# Antibody design against inorganic pyrophosphatase

The target is inorganic pyrophosphatase, the enzyme that hydrolyses pyrophosphate to phosphate.

Target sequence: MNLLKDISCGKNPPEEINVVVEIPKGSNNKYEIDEGIGAIFLDRTLYGPQTFPFEYGFMPQTKSEDGDPLDIVLLASRPTFPGCVVKSRPVGMIYMEDEAGIDNKIIAVPIEKIDPRFKEIQNVEDLPEHQKKEFQNFFETYKLLEPNKFVKITGWDTADKAKEIIKRSVEKYKNK

Starting antibody Fv: VH: EVKLLESGPGLVQPSQTLSLTCTVSGFSVKNYAVSWVRQPPGKGLEWIAAILANGNTLYNSALKSRLSINRDTSKSQVFLKMNSLQTEDTAIYFCTRKKPRGNRRYWGPGTMVTVSS VL: DIQMTQSPPSLSASLGDKVTITCQASQDIRRKLAWYQQKPGKAPRQLIRYASILLLGTPSRFSGSGSGRDFSFSISNVASEDIASYYCLQDYDLYTFGAGTKLEIK

Computed backbone of the complex, before any changes:
């Protein structure tokens, strides 16, 4: 099983998408898909005490401008596990940059059948203000103990923008 | 398609200043870090400098006093200057770019710089 | 800056041999070490990240191990296409390459 190639991008992208979880909520381990093998490896244990406040992963069968699959921040009531596939829908964007460059994320929630607790979240403004602060704090601090590493959140955007990017990335993957 | 292409003077005299240009396409230099690596003939690789997406610069500490790295985002170019050239600065100079996610690097073909009287 | 001591400087091997290259860092770099292959006249190609994780297109006969200060890279079942120079690179603080190991086939 190659998690990048053998899992579809979703039943009805951009409205319903598949998210492959790399890093479950609460993890201090940074797991990452290996592009060649299509399996999830431990990249590192974080240098600091932070744990991921969300599920983190990718949308399979997508290709961003830089050729990588789309990065997904997935809200969850409880942690899943590395390699778990969650049927989801996009609700927004996080704009950020790190020391290597632009590194934006799609924000998604599970579809209602999977977890009805997220039904009320349709767009980025529906996220609680403190939750957005928690996400920003996590991203901006989790690699501060690594020499010459940083993250800066530069903004947030809507579900419509996320859907536009998903459409483009699905088509780019198909066109190779 | 991501591409990087180095250009420079080829032959330079000792004590002069080297000016190298890395011209890029397929990405914006304001959005991604670009690094310079050199390799003297028959010898190993040496990282020398980087300019980060936010404009911050990093230098090899042994060379730092002679180096400056800059960019022109409108021309899609990254520039390396090295002062007080010596013959041991003769090398192939590469520019490279790393992806934020994953570990692939894009490399230019390199440009040969010879420091000789 | 972090010093990287790579050995040996050269290796001569027969086809099918197993070869091992080592790198030692002047300080603890965790697992922030990569291995590169460079064929004559070509740009370097990264084979391994985070000491042991093979990149896309790296044959399974290549392997890496180690953490802290001591790292090794092995090629099992050496093939003719493996004729190259091999470099470790630390990226814990700035970047430092090892001096390289030239692999030749008898």
């Amino acid at each position: 099983m190659n998690l990048l190639k053998d899992i579809s991008c979703g039943k009805n992208p951009p409205e319903e998408i598949n998210v492959v979880v790399e890093i479950p909520k609460g993890s201090n381990n940074k797991y990452e898909i290996d592009e060649g093998i299509g399996a999830i490896f431990l990249d590192r244990t974080l240098y600091g005490p932070q744990t991921f406040p969300f599920e983190y992963g990718f949308m399979p069968q997508t290709k961003s401008e830089d050729g990588d699959p789309l990065d997904i921040v997935l809200l969850a009531s409880r942690p899943t596990f590395p390699g778990c596939v969650v049927k989801s829908r996009p609700v927004g964007m996080i704009y950020m940059e790190d020391e290597a460059g632009i590194d934006n994320k799609i924000i998604a929630v599970p579809i209602e059948k999977i977890d009805p607790r997220f039904k009320e979240i349709q767009n980025v403004e529906d996220l609680p203000e403190h939750q957005k602060k928690e996400f920003q704090n996590f991203f901006e601090t989790y690699k501060l103990l690594e020499p010459n590493k940083f993250v800066k959140i530069t903004g947030w955007d809507t579900a419509d923008k996320a859907k536009e990017i998903i459409k483009r990335s699905v088509e780019k993957y198909k066109n190779k | 398609e991501v591409k990087l292409l180095e250009s420079g003077p080829g032959l330079v005299q000792p004590s002069q200043t080297l000016s190298l240009t890395c011209t890029v396409s397929g990405f914006s230099v304001k959005n991604y870090a670009v690094s310079w690596v050199r390799q003297p003939p028959g010898k190993g690789l040496e990282w020398i400098a980087a300019i980060l997406a936010n404009g911050n610069t990093l230098y090899n500490s042994a060379l730092k006093s002679r180096l400056s790295i800059n960019r022109d985002t409108s021309k899609s170019q990254v520039f390396l200057k090295m002062n007080s050239l010596q013959t041991e600065d003769t090398a192939i100079y590469f520019c490279t770019r790393k992806k934020p996610r994953g570990n692939r690097r894009y490399w230019g073909p390199g440009t040969m710089v010879t420091v000789s009287s | 800056d972090i010093q990287m001591t790579q050995s040996p400087p050269s290796l001569s091997a027969s086809l099918g041999d197993k070869v091992t290259i080592t790198c030692q860092a002047s300080q603890d770099i965790r697992r922030k070490l990569a291995w590169y292959q460079q064929k004559p006249g070509k740009a370097p190609r990264q084979l391994i990240r985070y000491a042991s994780i093979l990149l896309l297109g790296t044959p399974s006969r290549f392997s890496g191990s180690g953490s802290g200060r001591d790292f090794s890279f092995s090629i099992s079942n050496v093939a003719s296409e493996d004729i190259a120079s091999y470099y470790c690179l630390q990226d814990y603080d700035l970047y430092t390459f090892g001096a390289g190991t030239k692999l030749e086939i008898k």

Numbering runs sequentially along each chain, without an antibody scheme. Binder residues are labelled heavy or light, and all others belong to the target.

The site spans strands and loops rich in acidic residues. At the start, heavy CDR-H3 forms salt bridges with Glu22, Asp66, Asp68 and Asp71, while CDR-H1 meets Ala100 and Ile102. The light chain lies over Asp43, Arg44, Tyr47, Pro147 and Asn148.

Every structure and effect on binding described here comes from computation, not experiment. Each trial is compared with the working design, the best one up to that point.

## Trial 1: heavy L52V + R104W + Y106Q

When introduced together, heavy L52V + R104W + Y106Q are predicted to impair binding. Beforehand, heavy Leu52 grazes Glu99 and Phe150, heavy Tyr106 grazes Asp66, and heavy Arg104 has no consistent partner. The variant cannot be placed reliably on the target, so contacts offer no explanation. The starting sequence remains the working design.

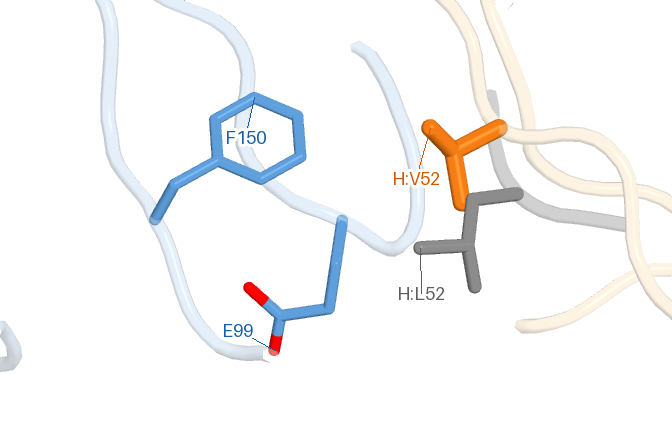
Heavy L52V near Glu99 and Phe150, with the old side chain gray, the new one orange and target residues blue, as in all close-ups. Dashes in these pictures mark polar contacts in a single prediction; the text follows the consensus of the predictions, so the two can differ.

## Trial 2: heavy P100R

As a result of heavy P100R, predicted affinity rises. The proline in CDR-H3 only brushes Asp66. Arginine forms salt bridges with Asp98 and Asp103 and hydrogen bonds to the backbone of Gly101 and Ile102, while its own backbone bonds to Asp66. A long, positive side chain appears well suited to this cluster of carboxylates. The change is kept.

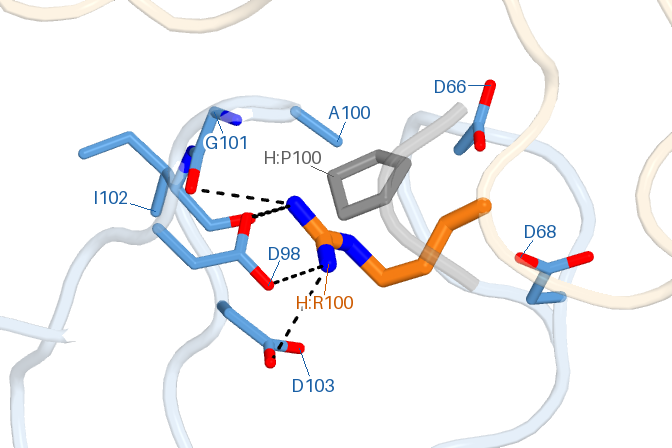
Heavy P100R with Asp66, Asp98, Gly101, Ile102 and Asp103.

## Trial 3: heavy G102Y

Following heavy G102Y, the modelled complex is more stable. Glycine offers little contact with Glu32, whereas tyrosine lies against Glu32, Ile33 and Glu35 and hydrogen bonds to the Ile33 backbone. Next door, heavy Arg101 gains a salt bridge with Glu32. The ring probably helps by covering surface that glycine leaves bare, and it joins the working design.

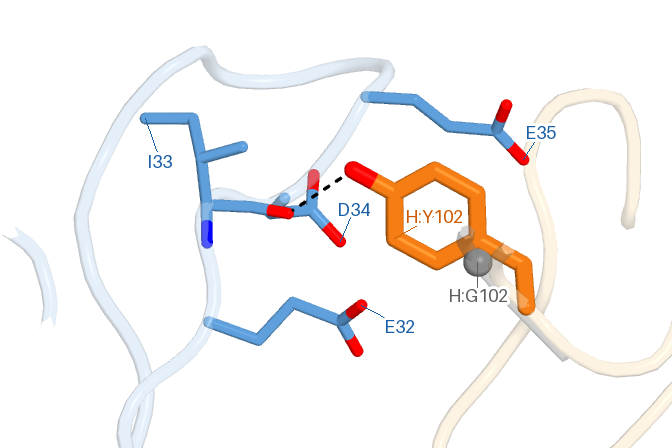
Heavy G102Y beside Glu32, Ile33, Asp34 and Glu35.

## Trial 4: heavy R100K

Once heavy R100K is in the sequence, affinity is expected to be about the same. Lysine keeps the salt bridge with Asp103 and pairs with Asp71 in place of Asp98, but lacks arginine's bonds to the Gly101 and Ile102 backbone. This suggests that reach and positive charge matter more than the exact partners. Heavy Arg100 stays.

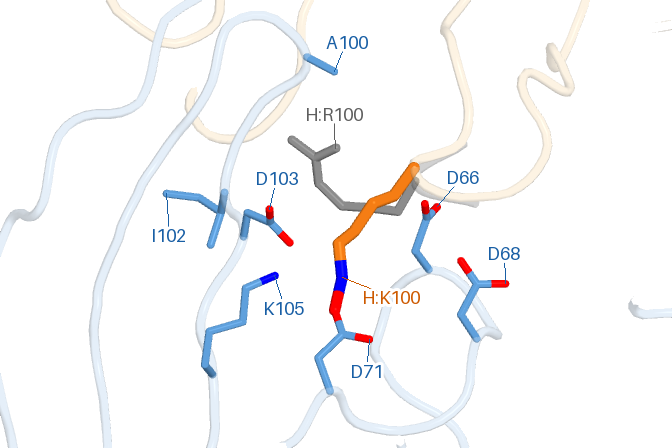
Heavy R100K among Asp66, Asp71, Ile102 and Asp103.

## Trial 5: light D93L

When introduced into this binder, light D93L weakens predicted binding. Both side chains touch Pro147 from CDR-L3, but leucine cannot make aspartate's hydrogen bond to Asn148. Elsewhere, heavy Lys99 loses a bond to the Asp66 backbone and light Tyr50 loses contact with Asp43. The missing polar partner for Asn148 is a likely cause, and the change is dropped.

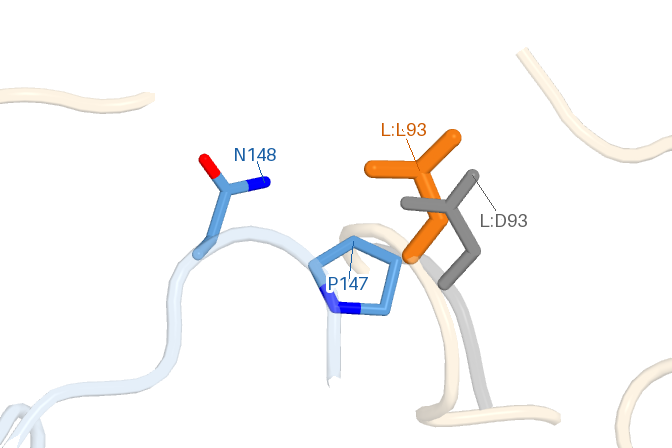
Light D93L next to Pro147 and Asn148.

## Trial 6: heavy Y102F

As a result of heavy Y102F, computed affinity is essentially neither gained nor lost. Phenylalanine still rests on Ile33 and Glu35, although the Glu32 contact and the hydrogen bond to the Ile33 backbone disappear. The ring therefore seems to supply most of the benefit, with the hydroxyl dispensable. The working design keeps tyrosine.

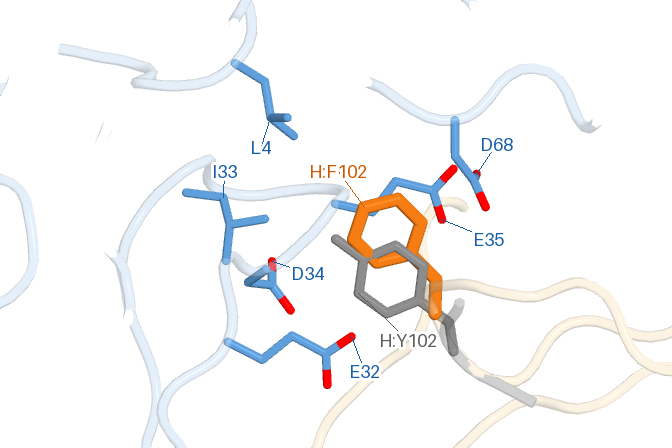
Heavy Y102F with Glu32, Ile33 and Glu35.

## Trial 7: heavy N31V + light R30M + light Y92K

Following heavy N31V + light R30M + light Y92K, the complex is predicted to be much less stable. Heavy Val31 preserves the backbone pairing with Ile102, and light Met30 still touches Tyr47. Light Lys92, however, gives up the tyrosine's contacts with Tyr47 and Pro147. That lost aromatic surface is the plainest suspect, though the changes are not tested separately. None is kept.

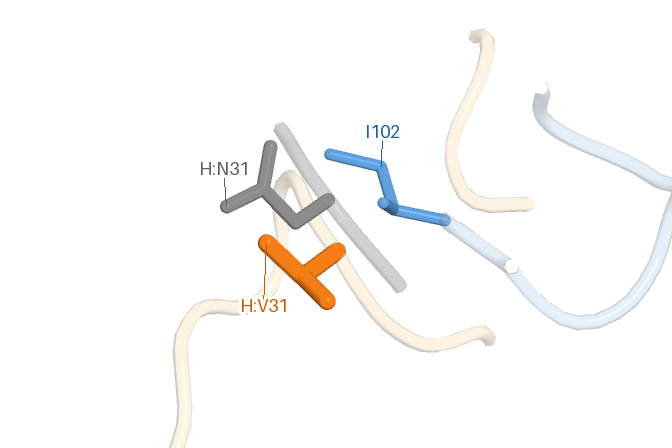
Heavy N31V beside Ile102.

## Trial 8: heavy N31T + heavy R97S + light R30H

Once heavy N31T + heavy R97S + light R30H are in the sequence, predicted affinity is far lower. Heavy Ser97 cannot replace arginine's salt bridge with Asp66. Heavy Thr31 loses the backbone pairing with Ile102 and only skims that loop, while heavy Ala33 stops resting against Ala100. Light His30 retains the Tyr47 contact. Both heavy-chain anchors may contribute to the drop, and the set is discarded.

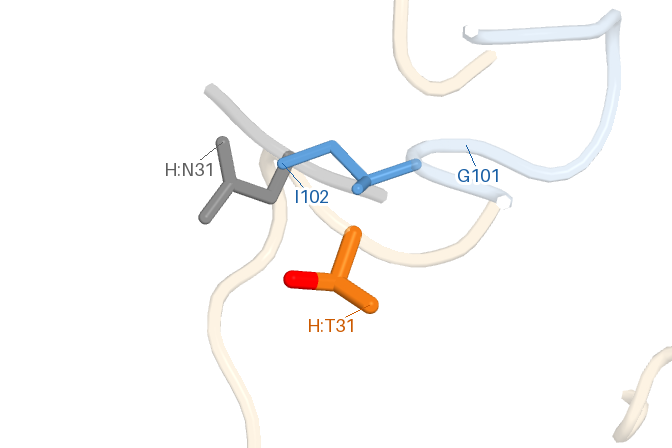
Heavy N31T near Gly101 and Ile102.

## Trial 9: light D93K

When introduced into the working design, light D93K is computed to impair binding. Lysine loses both the Pro147 contact and the hydrogen bond to Asn148, which it now merely grazes. As leucine also fares worse, this position seems to favor a short hydrogen-bond acceptor. Light Asp93 stays.

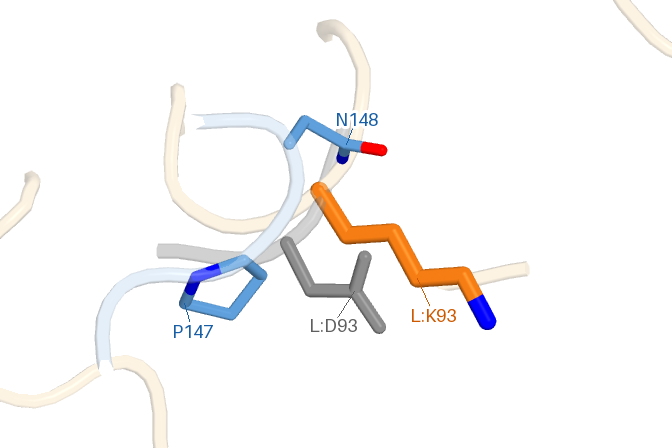
Light D93K with Pro147 and Asn148.

## Trial 10: heavy R100T

As a result of heavy R100T, predicted affinity falls. Threonine hydrogen bonds to Asp66 but, being short and neutral, forfeits the salt bridges with Asp98 and Asp103. Together with the lysine result, this points to a need for a positive group that reaches the acids. The change is not adopted.

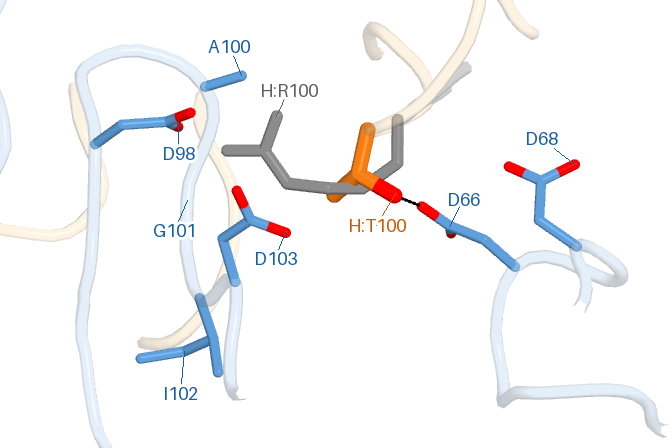
Heavy R100T with Asp66, Asp98 and Asp103.

## Trial 11: light Y92W

Following light Y92W, the complex is predicted to be more stable. Tryptophan keeps tyrosine's contacts with Tyr47 and Pro147 and extends to Glu146. Its larger ring system plausibly covers this patch more fully. The change is carried forward.

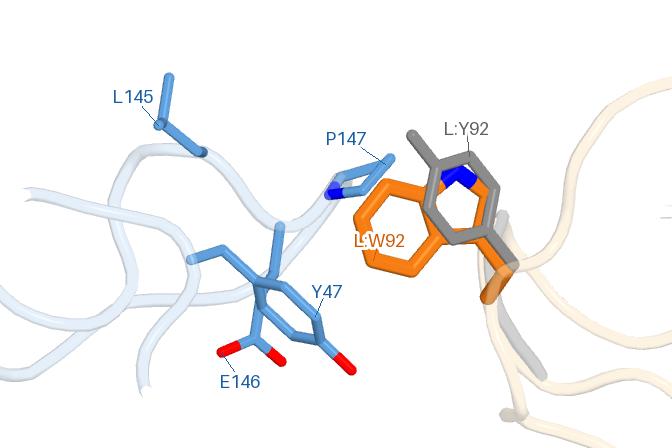
Light Y92W against Tyr47, Glu146 and Pro147.

## Trial 12: heavy R100T

Once heavy R100T is in the sequence, this time alongside light Trp92, expected affinity is again lower. Threonine bonds to Asp66 as before and leaves Asp98 and Asp103 without their arginine partner. The new light-chain ring does not appear to remove the need for charge here, so heavy Arg100 is retained.

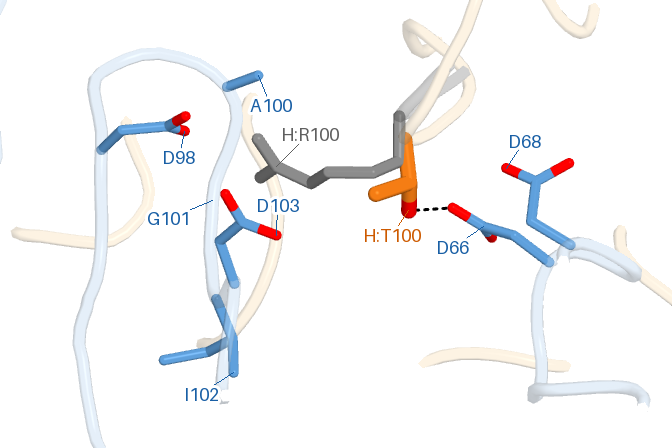
Heavy R100T near Asp66, Asp98, Gly101 and Asp103.

## Trial 13: heavy L52G + R101P + Y102N

When introduced together, heavy L52G + R101P + Y102N reduce modelled binding. Heavy Pro101 touches Glu32 and Glu35 but lacks arginine's salt bridges with Glu22, Glu32 and Asp71 and its backbone bond to Asp68. Heavy Asn102 hydrogen bonds to Glu32 and the Ile33 and Glu35 backbone, without the ring's packing. Heavy Gly52 sheds only faint contacts. Lost charge and lost ring could both matter, and the working design is unchanged.

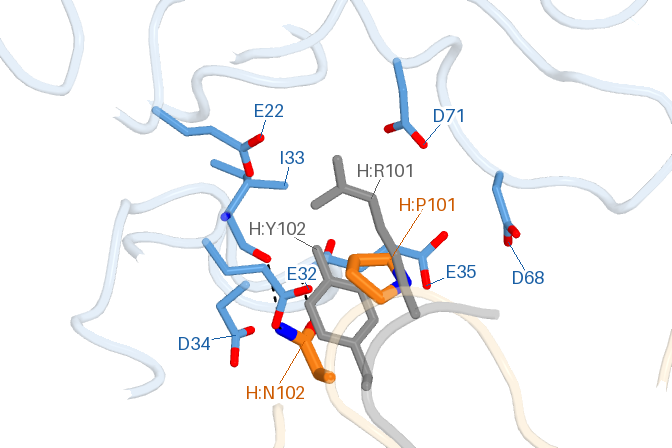
Heavy Y102N and R101P with Glu22, Glu32, Ile33, Glu35, Asp68 and Asp71.

## Trial 14: heavy N56G + heavy K98I + light K32E

As a result of heavy N56G + heavy K98I + light K32E, affinity is predicted to increase. Light Lys32 sits near the similarly charged Lys149. Glutamate instead forms a salt bridge with Arg44 and both touches and hydrogen bonds to Tyr47, although it lies close to the negative Glu146. Neither heavy position has a firm target contact before or after. The charge reversal is the likeliest contributor, but no variant isolates it. All three changes are kept.

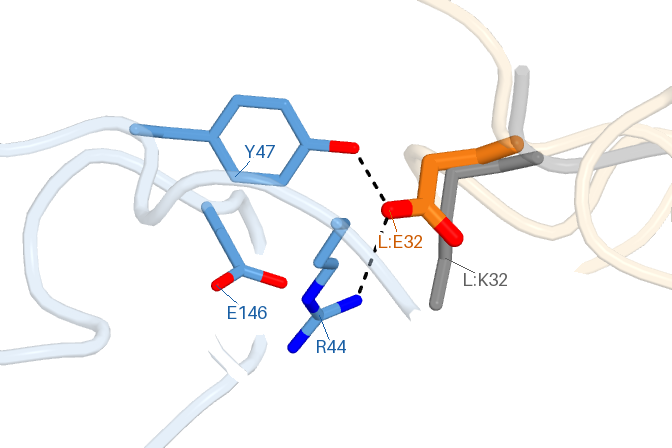
Light K32E with Arg44, Tyr47 and Glu146.

## Trial 15: heavy N31F + heavy R104N + light L56F

Following heavy N31F + heavy R104N + light L56F, the computed complex is far less stable. Heavy Phe31 touches Glu65, Asp66 and Ile102, but the backbone pairing with Ile102 is gone. Heavy Asn104 loses the salt bridge that arginine by now makes with Glu35, and light Phe56 contacts Gly36 and Ile37 in place of Glu35. The added bulk apparently fails to make up for the lost polar bonds. The set is rejected.

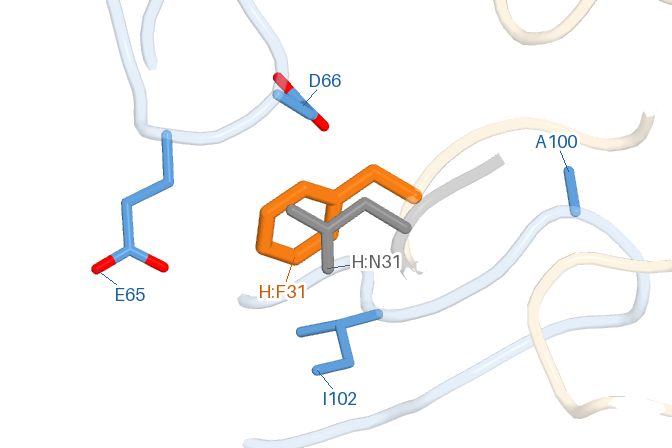
Heavy N31F with Glu65, Asp66, Ala100 and Ile102, the old binder laid onto the new pose.

## Trial 16: light I53W

Once light I53W is in the sequence, predicted affinity is about unchanged. Isoleucine in CDR-L2 touches Asp43, while tryptophan touches Phe41. Exchanging one contact for another seems to bring no net benefit, and light Ile53 remains.

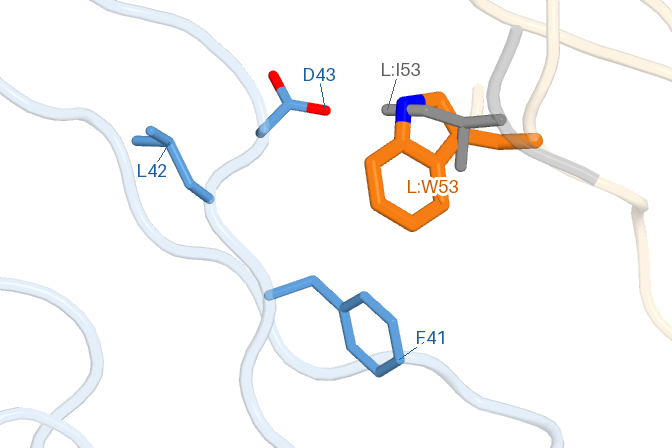
Light I53W beside Phe41, Leu42 and Asp43.

## Trial 17: heavy Y32A + Y102R + R104K

When introduced into this binder, heavy Y32A + Y102R + R104K are predicted to impair binding severely. Heavy Ala32 loses tyrosine's hydrogen bond to Glu65, and its neighbors lose their backbone pairing with Ala100 and Ile102. Heavy Arg102 gains a salt bridge with Asp68 but drops the bonds to the Ile33 and Glu35 backbone. Heavy Lys104 does not keep the Glu35 salt bridge. The loosened CDR-H1 may matter most, though the effects cannot be separated. None of these changes is retained.

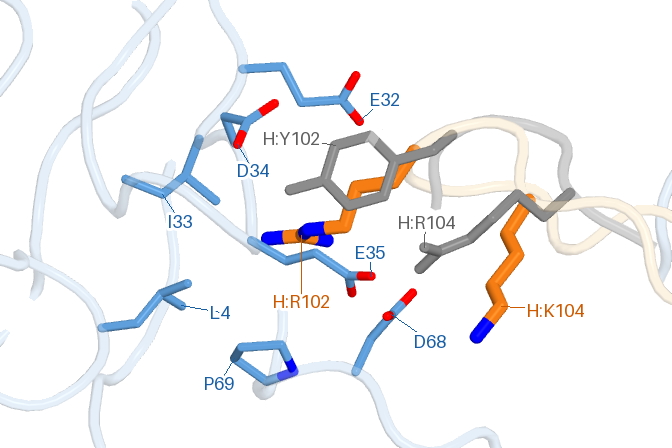
Heavy Y102R and R104K with Glu32, Ile33, Glu35 and Asp68.

## The final design

The best design comes from trial 14 and carries heavy N56G + K98I + P100R + G102Y and light K32E + Y92W. It is predicted to bind far better than the starting Fv, with a confidently modelled interface.

Final sequence: VH: EVKLLESGPGLVQPSQTLSLTCTVSGFSVKNYAVSWVRQPPGKGLEWIAAILANGGTLYNSALKSRLSINRDTSKSQVFLKMNSLQTEDTAIYFCTRIKRRYNRRYWGPGTMVTVSS VL: DIQMTQSPPSLSASLGDKVTITCQASQDIRRELAWYQQKPGKAPRQLIRYASILLLGTPSRFSGSGSGRDFSFSISNVASEDIASYYCLQDWDLYTFGAGTKLEIK

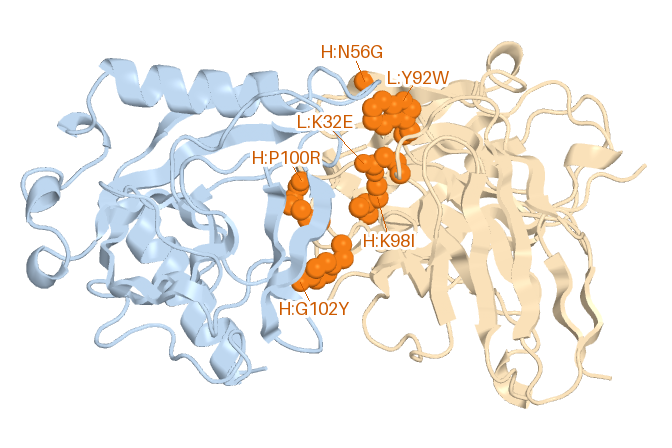
The final complex, with the target pale blue, the binder pale orange and side chains that differ from the start as orange spheres.

## What this target wants from a binder

The predictions favor a positively charged CDR-H3 facing the target's acids. Heavy position 100 wants arginine or lysine, either of which reaches Asp103. Heavy Arg97, Lys99, Arg101 and Arg104 also form salt bridges, although none is tested alone.

Aromatic rings are favored at heavy 102, where tyrosine or phenylalanine covers Ile33 and Glu35, and at light 92, where tryptophan spans Tyr47, Glu146 and Pro147. The light chain also has room for acids: aspartate at 93 for Asn148 and, on less direct evidence, glutamate at 32 for Arg44 and Tyr47.

The predictions argue against a short, neutral residue at heavy 100 and against leucine or lysine at light 93. They also suggest preserving the backbone pairing of heavy Asn31 and Ala33 with Ile102 and Ala100, since the combinations that break it all fare much worse.